Mutating a nanobody against a DUF2384 domain-containing protein

The target is a DUF2384 domain-containing protein from Sphingomonadaceae.

Target sequence: MTGLQDEAHAALVDLAGRIMLTHDIDSDHAMRLLSIDRAEAEDMIHLGRLWSPVGVVRAERLRLFINILIRLEWRLNHDSRAIRHAMNLPLDALGGAAPADRFGGSLEDLRELRSAIDTVAAPTIKWWRVGH

Starting nanobody, numbered sequentially along the chain: QVQLVESVGGLVQPGDSLRLSCAASGPNFDSYSMAWFRQVPGKEREFVSHIYRGVITFYADSVEGRFTISRDSAKRTVYLQMNTLAPEDTAAYYCAAIDRRRVLIGLASAYDSWGQGTLVTVSS

Predicted complex (target, then binder):
């Protein structure tokens, strides 16, 4: 892994942690997303660092997570309480599962979650894509 | 407080490319995330692109695949490469900066510093 990839992966961890901290999102979501224990998840949220290696798969999971959360921010007018509620609210587009139920799933489960957020929100809300 | 100055825009034809730059001066450049917005007269400012820590990029749906944001920290400059320009891209383009600790990407009211704007006209 090159130094540029290391920097990009570190930036993904930092940004995901900052989004979670900003909205007071429970560390359980990071634990499921990355298969890490609570102590490491707390450090990610509060210090913007991950002890264990990120790697290609975790990097993609982080990109999807960030994309999902930013779409929720736009749809819910950056209201942290509404965002936390929506993460635990069953959606018909997910067959009755809540968004948070998908964080421990496959990459395809996360892509389906991203699409489900799009179909629930008003069509005028702009789509965002995380690069690198 | 960081100060932002956009390059001169231009008049181009549909399908053309144009590169905008935004030079930043002042203290603490590295503590800011940078973005581009655009505004058509009579409309609200529209998010175009954002770059977080010089590496993570975000794009509005209307420009994704055609526009690329990048940052050169040594030159204290952010770029917007605009390819495959269309008449609907005609607007005043603004560079903006937000403290990177505030994760409010795309929300215009959250950005602390703005450039003066530069006009891009794509002929019809």
């Amino acid at each position: 892994m090159t130094g540029l990839q290391d920097e990009a992966h570190a930036a993904l961890v930092d940004l995901a942690g900052r989004i979670m901290l900003t909205h007071d999102i429970d560390s359980d979501h990071a634990m499921r997303l990355l298969s890490i224990d609570r102590a490491e998840a707390e450090d990610m949220i509060h210090l913007g660092r991950l002890w264990s290696p990120v790697g290609v798969v975790r990097a993609e999971r982080l990109r999807l997570f960030i994309n999902i959360l930013i779409r929720l921010e736009w749809r819910l007018n950056h209201d942290s309480r509404a965002i936390r509620h929506a993460m635990n609210l069953p959606l018909d587009a997910l067959g009755g599962a809540a968004p948070a139920d998908r964080f421990g799933g496959s990459l395809e489960d996360l892509r389906e979650l991203r699409s489900a957020i799009d179909t629930v929100a008003a069509p005028t809300i702009k789509w965002w894509r995380v690069g690198h | 407080q960081v100060q932002l100055v956009e390059s001169v825009g231009g008049l181009v034809q549909p399908g053309d490319s144009l590169r905008l730059s935004c030079a930043a001066s002042g203290p603490n450049f590295d503590s800011y995330s940078m973005a581009w917005f655009r505004q058509v007269p009579g409309k609200e400012r529209e998010f175009v692109s954002h770059i977080y820590r010089g590496v993570i990029t975000f794009y509005a749906d209307s420009v994704e695949g055609r526009f690329t944001i990048s940052r050169d920290s040594a030159k204290r400059t952010v770029y917007l490469q605009m390819n495959t320009l269309a008449p609907e891209d005609t607007a005043a383009y603004y560079c903006a900066a937000i403290d990177r600790r505030r994760v409010l990407i795309g929300l215009a009211s959250a950005y602390d510093s703005w450039g003066q704007g530069t006009l891009v006209t794509v002929s019809s």

All structures and binding effects here are computed predictions rather than measurements.

Is the Phe58Leu/Val103Lys mutant likely to gain or lose affinity? It is likely to lose affinity, so the starting nanobody remains the working design. In CDR2, binder Leu58 no longer reaches target Leu15. In CDR3, binder Val103 rests against target Leu15, Arg18 and Ile19, whereas lysine only grazes the surface in a shifted pose. Its positive charge may sit poorly beside target Arg18.

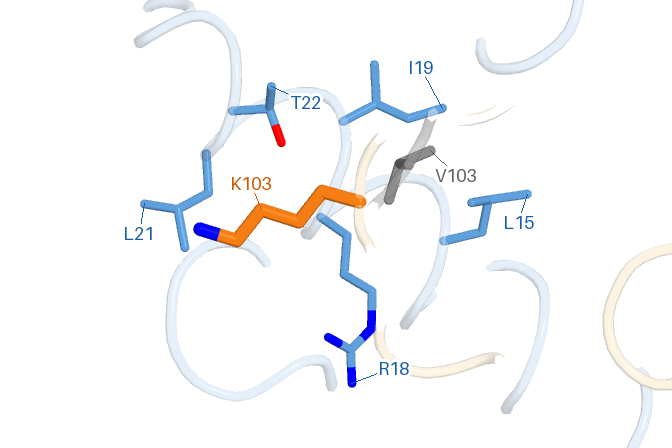
Val103Lys near target Leu15, Arg18 and Ile19, with the old side chain gray, the new one orange and the target's residues blue. Dashes in these pictures mark polar contacts in a single prediction; the text goes by what most predictions agree on, which may be fewer bonds.

How would Tyr52Arg/Arg100Lys change engagement with the target? It greatly weakens predicted engagement, and no reliable bound arrangement emerges. Binder Tyr52 hydrogen-bonds to target Asp14 and lies against Leu15, while binder Arg100 only brushes target Arg18. Losing the aromatic ring is plausibly the greater cost.

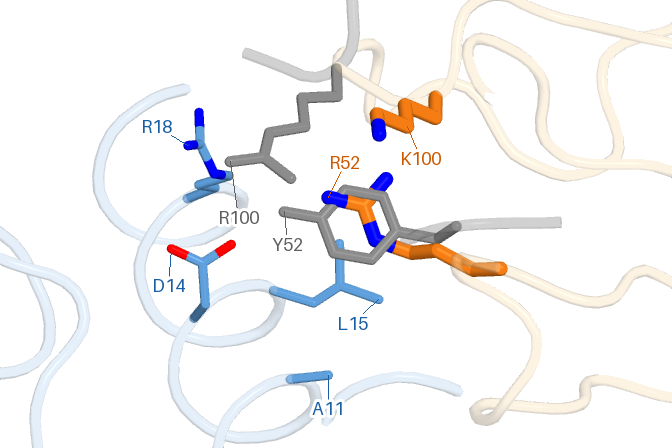
Tyr52Arg/Arg100Lys with target Asp14, Leu15 and Arg18.

Does Ile56Phe/Gly106Pro push affinity up or down? Predicted affinity goes far down, and the binder cannot be placed with confidence. Binder Ile56 fits against target Ala11, Leu12 and Leu15, where a ring may be too bulky. Binder Gly106 skims target Trp74, and proline could distort the loop there.

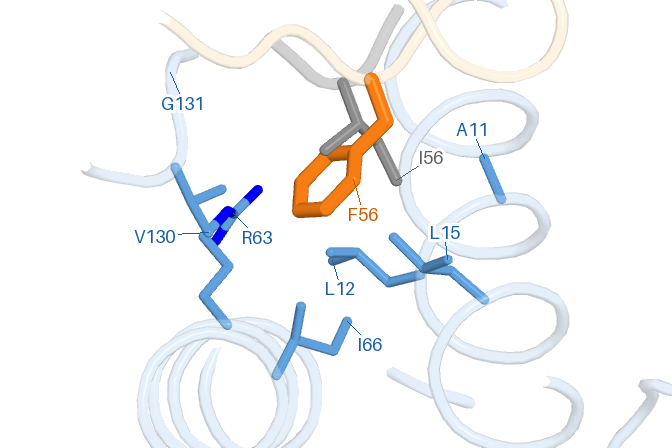
Ile56Phe with target Ala11, Leu12 and Leu15.

What does Phe58Trp/Leu107Phe do to the interaction? It loosens the modelled interaction. Binder residue 58 still meets target Leu15, Ile66 and Ile70, and binder residue 107 still meets target His78. The pose shifts, but the contacts do not explain the loss.

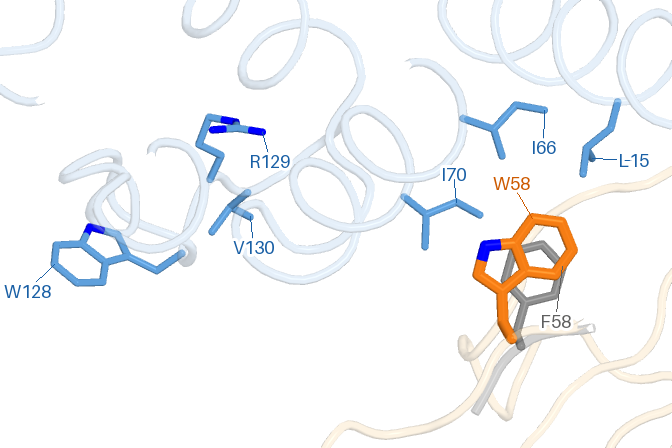
Phe58Trp with target Leu15, Ile66 and Ile70.

Does Tyr52Phe/Leu104Glu outperform the working design? Yes, it is predicted to bind better, and both mutations carry forward. Binder residue 52 gives up its hydrogen bond to target Asp14 and, in a shifted pose, lies across Ala11, Asp14 and Leu15. Binder Glu104 touches target His78 just as leucine does, perhaps offering a more suitable polar partner. Either mutation could account for the gain.

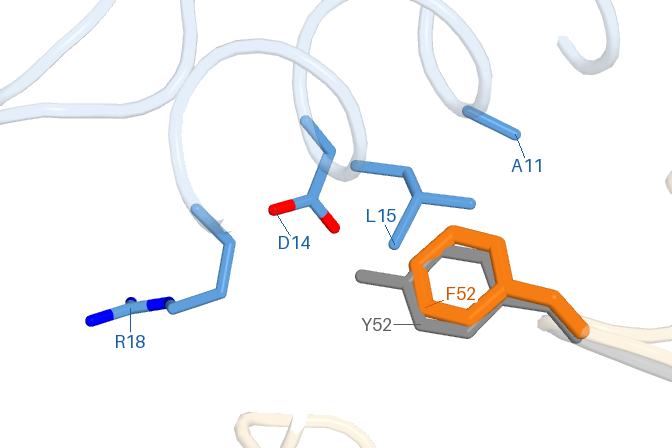
Tyr52Phe with target Ala11, Asp14 and Leu15.

Suppose Arg53Tyr/Phe58Leu were present: would the nanobody be a poorer binder? Yes, a far poorer one is predicted. Binder Arg53 forms a salt bridge with target Asp14, which neutral tyrosine reduces to a hydrogen bond. Binder Leu58 keeps target Ile70 but loses Leu15 and Ile66. Both charge pairing and hydrophobic coverage appear to suffer.

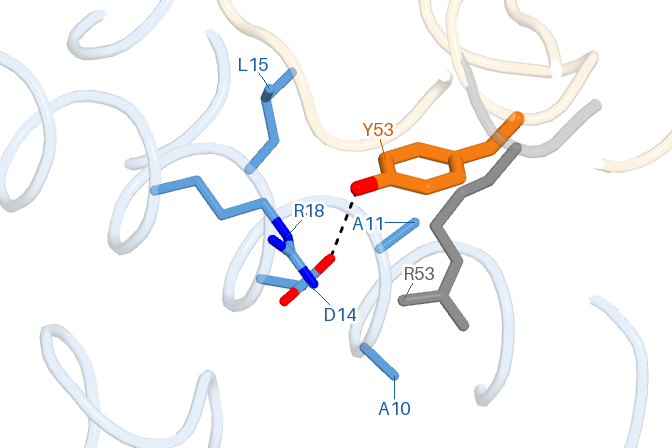
Arg53Tyr with target Ala11 and Asp14.

Is Phe52His/Val103Ile likely to gain or lose affinity? Neither: predicted affinity holds, and the working design stays. Binder His52 retains target Leu15 but loses Ala11 and Asp14, while binder Ile103 adds target Leu15 and His23 to the contacts valine makes. A loss and a gain may cancel.

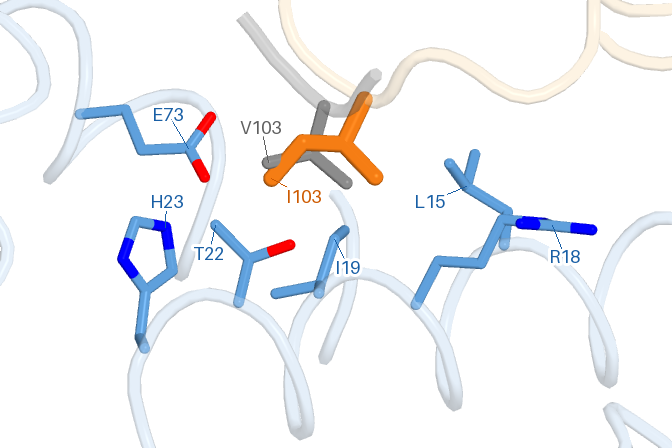
Val103Ile with target Leu15, Ile19 and His23.

How would Asp99Ser/Arg102Leu change engagement? It strengthens computed engagement, and this mutant becomes the working design. Binder Arg102 has no lasting contact, whereas leucine settles onto target Leu21 and Thr22. The pose shifts, and the backbone hydrogen bond from binder Ile105 to target Trp74 gives way to one from binder Arg100 to target Arg18. The new nonpolar packing is a plausible cause, although binder residue 99, which has no steady contact in either form, might help indirectly.

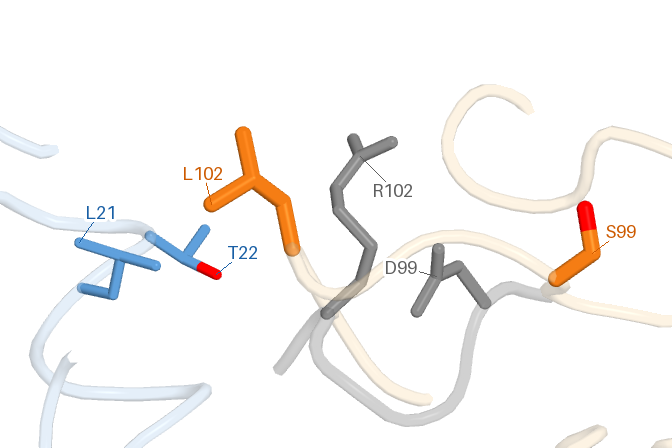
Asp99Ser/Arg102Leu with target Leu21 and Thr22, the old binder superimposed on the new pose.

Does Ile56Trp/Glu104Gln push affinity up or down? Down, according to the prediction. Binder Trp56 reaches target Ala8 and Arg63 but leaves Leu15, and binder Gln104 lacks the hydrogen bond that glutamate now makes to target His78. The added contacts apparently fail to offset these losses.

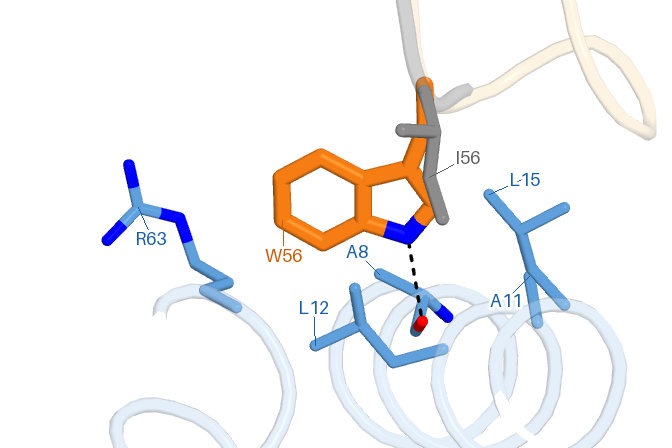
Ile56Trp with target Ala8, Leu15 and Arg63.

What does Leu102Ile/Ile105Ser do to the interaction? It sharply loosens the predicted interaction, leaving no trustworthy pose. In the working design, binder Leu102 covers target Leu21 and Thr22, and binder Ile105 touches target Leu15. Serine removes nonpolar bulk and isoleucine branches closer to the backbone, so either might spoil the fit.

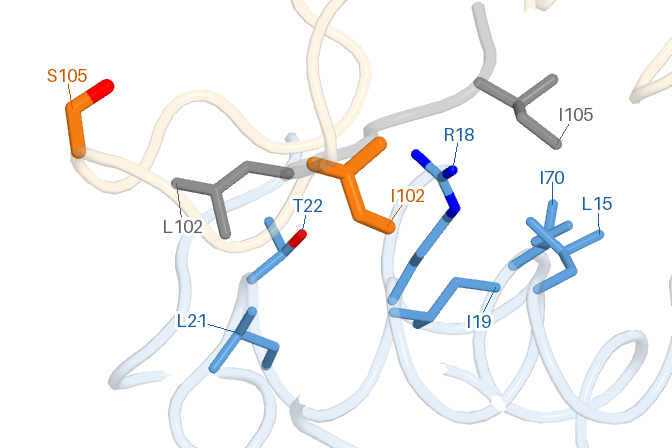
Leu102Ile/Ile105Ser overlaid on the earlier pose, with target Leu15, Leu21 and Thr22.

Does Ile56Leu/Val103Ile outperform the working design? Yes, in predicted binding, and both mutations are kept. Binder Leu56 preserves the contacts with target Ala11, Leu12 and Leu15, and binder Val55 now reaches target Glu7. Binder Ile103 again adds target Leu15. Fuller coverage of that leucine may explain the gain, though neither mutation is tested alone.

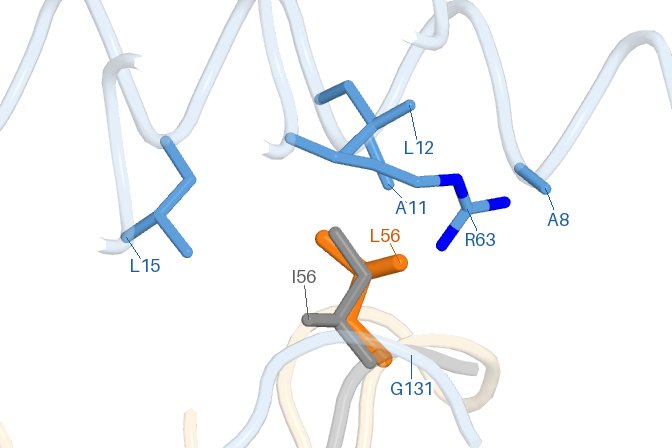
Ile56Leu with target Ala11, Leu12 and Leu15.

Suppose Phe52Tyr/Glu104Leu were present: would binding be poorer? Yes, it is expected to be much poorer. Binder Tyr52 gains hydrogen bonds to target Asp14 and Arg18, but binder Leu104 loses the hydrogen bond to target His78 and the contact with His23. New hydrogen bonds need not help, since polar groups must shed water to form them.

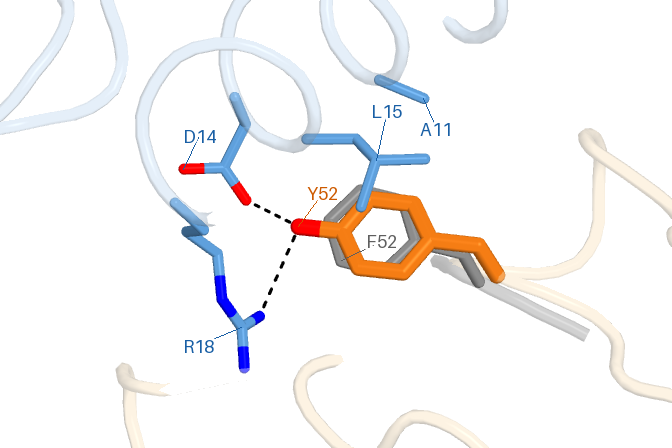
Phe52Tyr with target Asp14, Leu15 and Arg18.

Is Arg100Thr/Arg101Tyr likely to gain or lose affinity? Neither is predicted, and the working design stays. Binder residue 100 bonds to target Arg18 through its backbone, which threonine can also do. Binder Tyr101 loses the salt bridge to target Asp14 but still rests on Arg18, Leu21 and His46. Removing a positive charge beside target Arg18 may compensate.

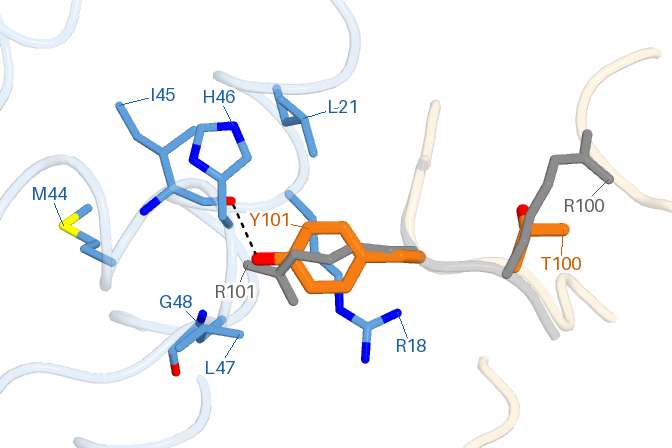
Arg100Thr/Arg101Tyr with target Arg18, Leu21 and His46.

How would Arg100Ser/Leu102Asp change engagement? It severely weakens modelled engagement. The binder shifts, residue 100 loses its backbone bond to target Arg18, and residue 102 leaves target Leu21 and Thr22. Aspartate is probably ill suited to this largely nonpolar patch, though serine may contribute.

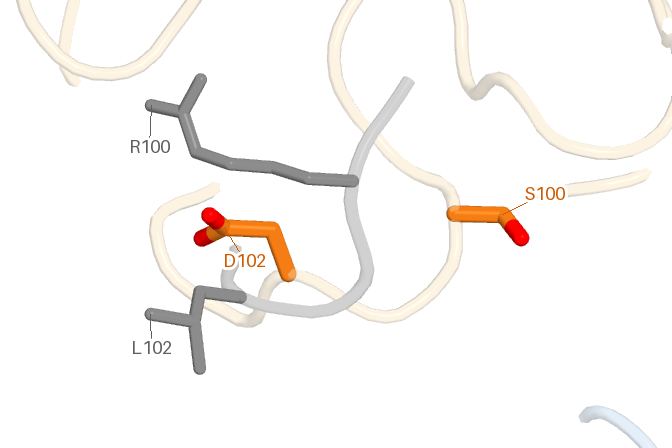
Arg100Ser/Leu102Asp, with the old binder superimposed on the new pose and no target residue near enough to draw.

Does Phe52Leu/Thr57Ser push affinity up or down? Computed affinity falls steeply. Binder Phe52 spans target Ala11, Asp14, Leu15 and Arg18, whereas leucine only grazes Leu15. Binder residue 57 has no persistent contact either way, which suggests that the missing ring is the main cost.

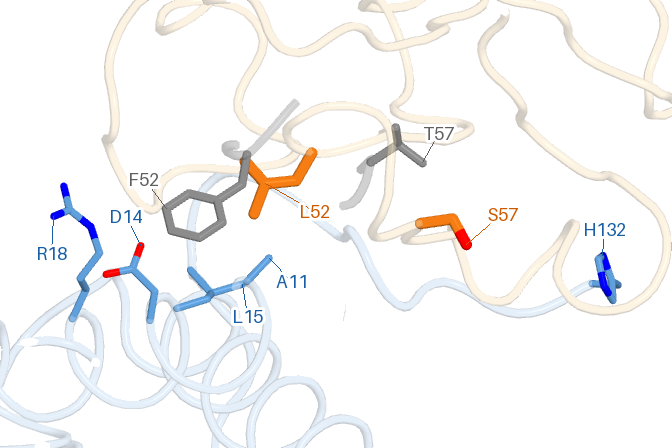
Phe52Leu/Thr57Ser with target Ala11, Asp14, Leu15 and Arg18.

What does Leu56Phe/Glu104Leu do to the interaction? It loosens the predicted interaction. Binder residues 56, 58 and 105 all lose contact with target Leu15, and binder Leu104 again lacks the hydrogen bond to target His78. Either loss could matter.

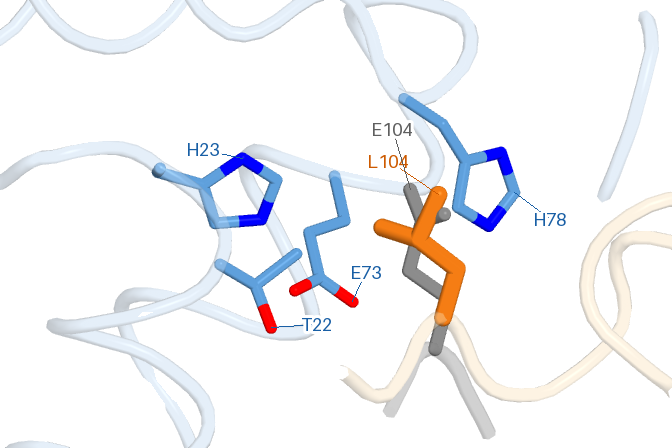
Glu104Leu with target Thr22, His23 and His78.

Does Arg53Trp/Arg101Trp outperform the working design? No, it is predicted to bind far worse, with no dependable placement. Both binder arginines form salt bridges with target Asp14, and binder Arg101 also hydrogen-bonds to the target backbone at Met44, Ile45 and His46. Bulky, neutral tryptophans probably cannot replace this network.

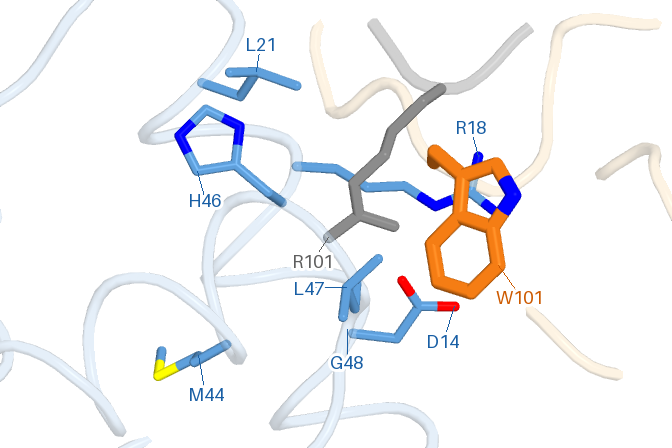
Arg101Trp overlaid on the earlier pose, with target Asp14, Met44 and His46.

The best design overall carries Tyr52Phe/Ile56Leu/Asp99Ser/Arg102Leu/Val103Ile/Leu104Glu. It is predicted to bind far better than the starting nanobody, with a confidently modelled interface.

Final sequence: QVQLVESVGGLVQPGDSLRLSCAASGPNFDSYSMAWFRQVPGKEREFVSHIFRGVLTFYADSVEGRFTISRDSAKRTVYLQMNTLAPEDTAAYYCAAISRRLIEIGLASAYDSWGQGTLVTVSS

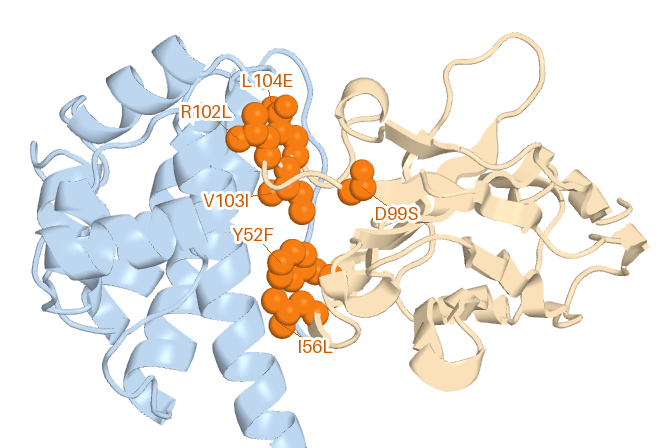
The final complex, with the target pale blue, the binder pale orange and the side chains that differ from the start as orange spheres.

The predictions favor a binder that surrounds target Leu15 with nonpolar side chains: phenylalanine at binder positions 52 and 58, leucine at 56, and isoleucine at 103 and 105. Binder Leu102 extends this packing to target Leu21 and Thr22. Around it, they favor binder Arg53 paired with target Asp14 and binder Glu104 hydrogen-bonded to target His78. Binder positions 100 and 101, beside target Arg18, accept either two arginines or threonine and tyrosine.

Because the mutations come in pairs, these preferences are inferences. With that caution, the predictions disfavor losing the ring at binder position 52, adding one at 56, resizing 58, placing charge at 102 or 103, and giving up the charged side chains at 53 and 104.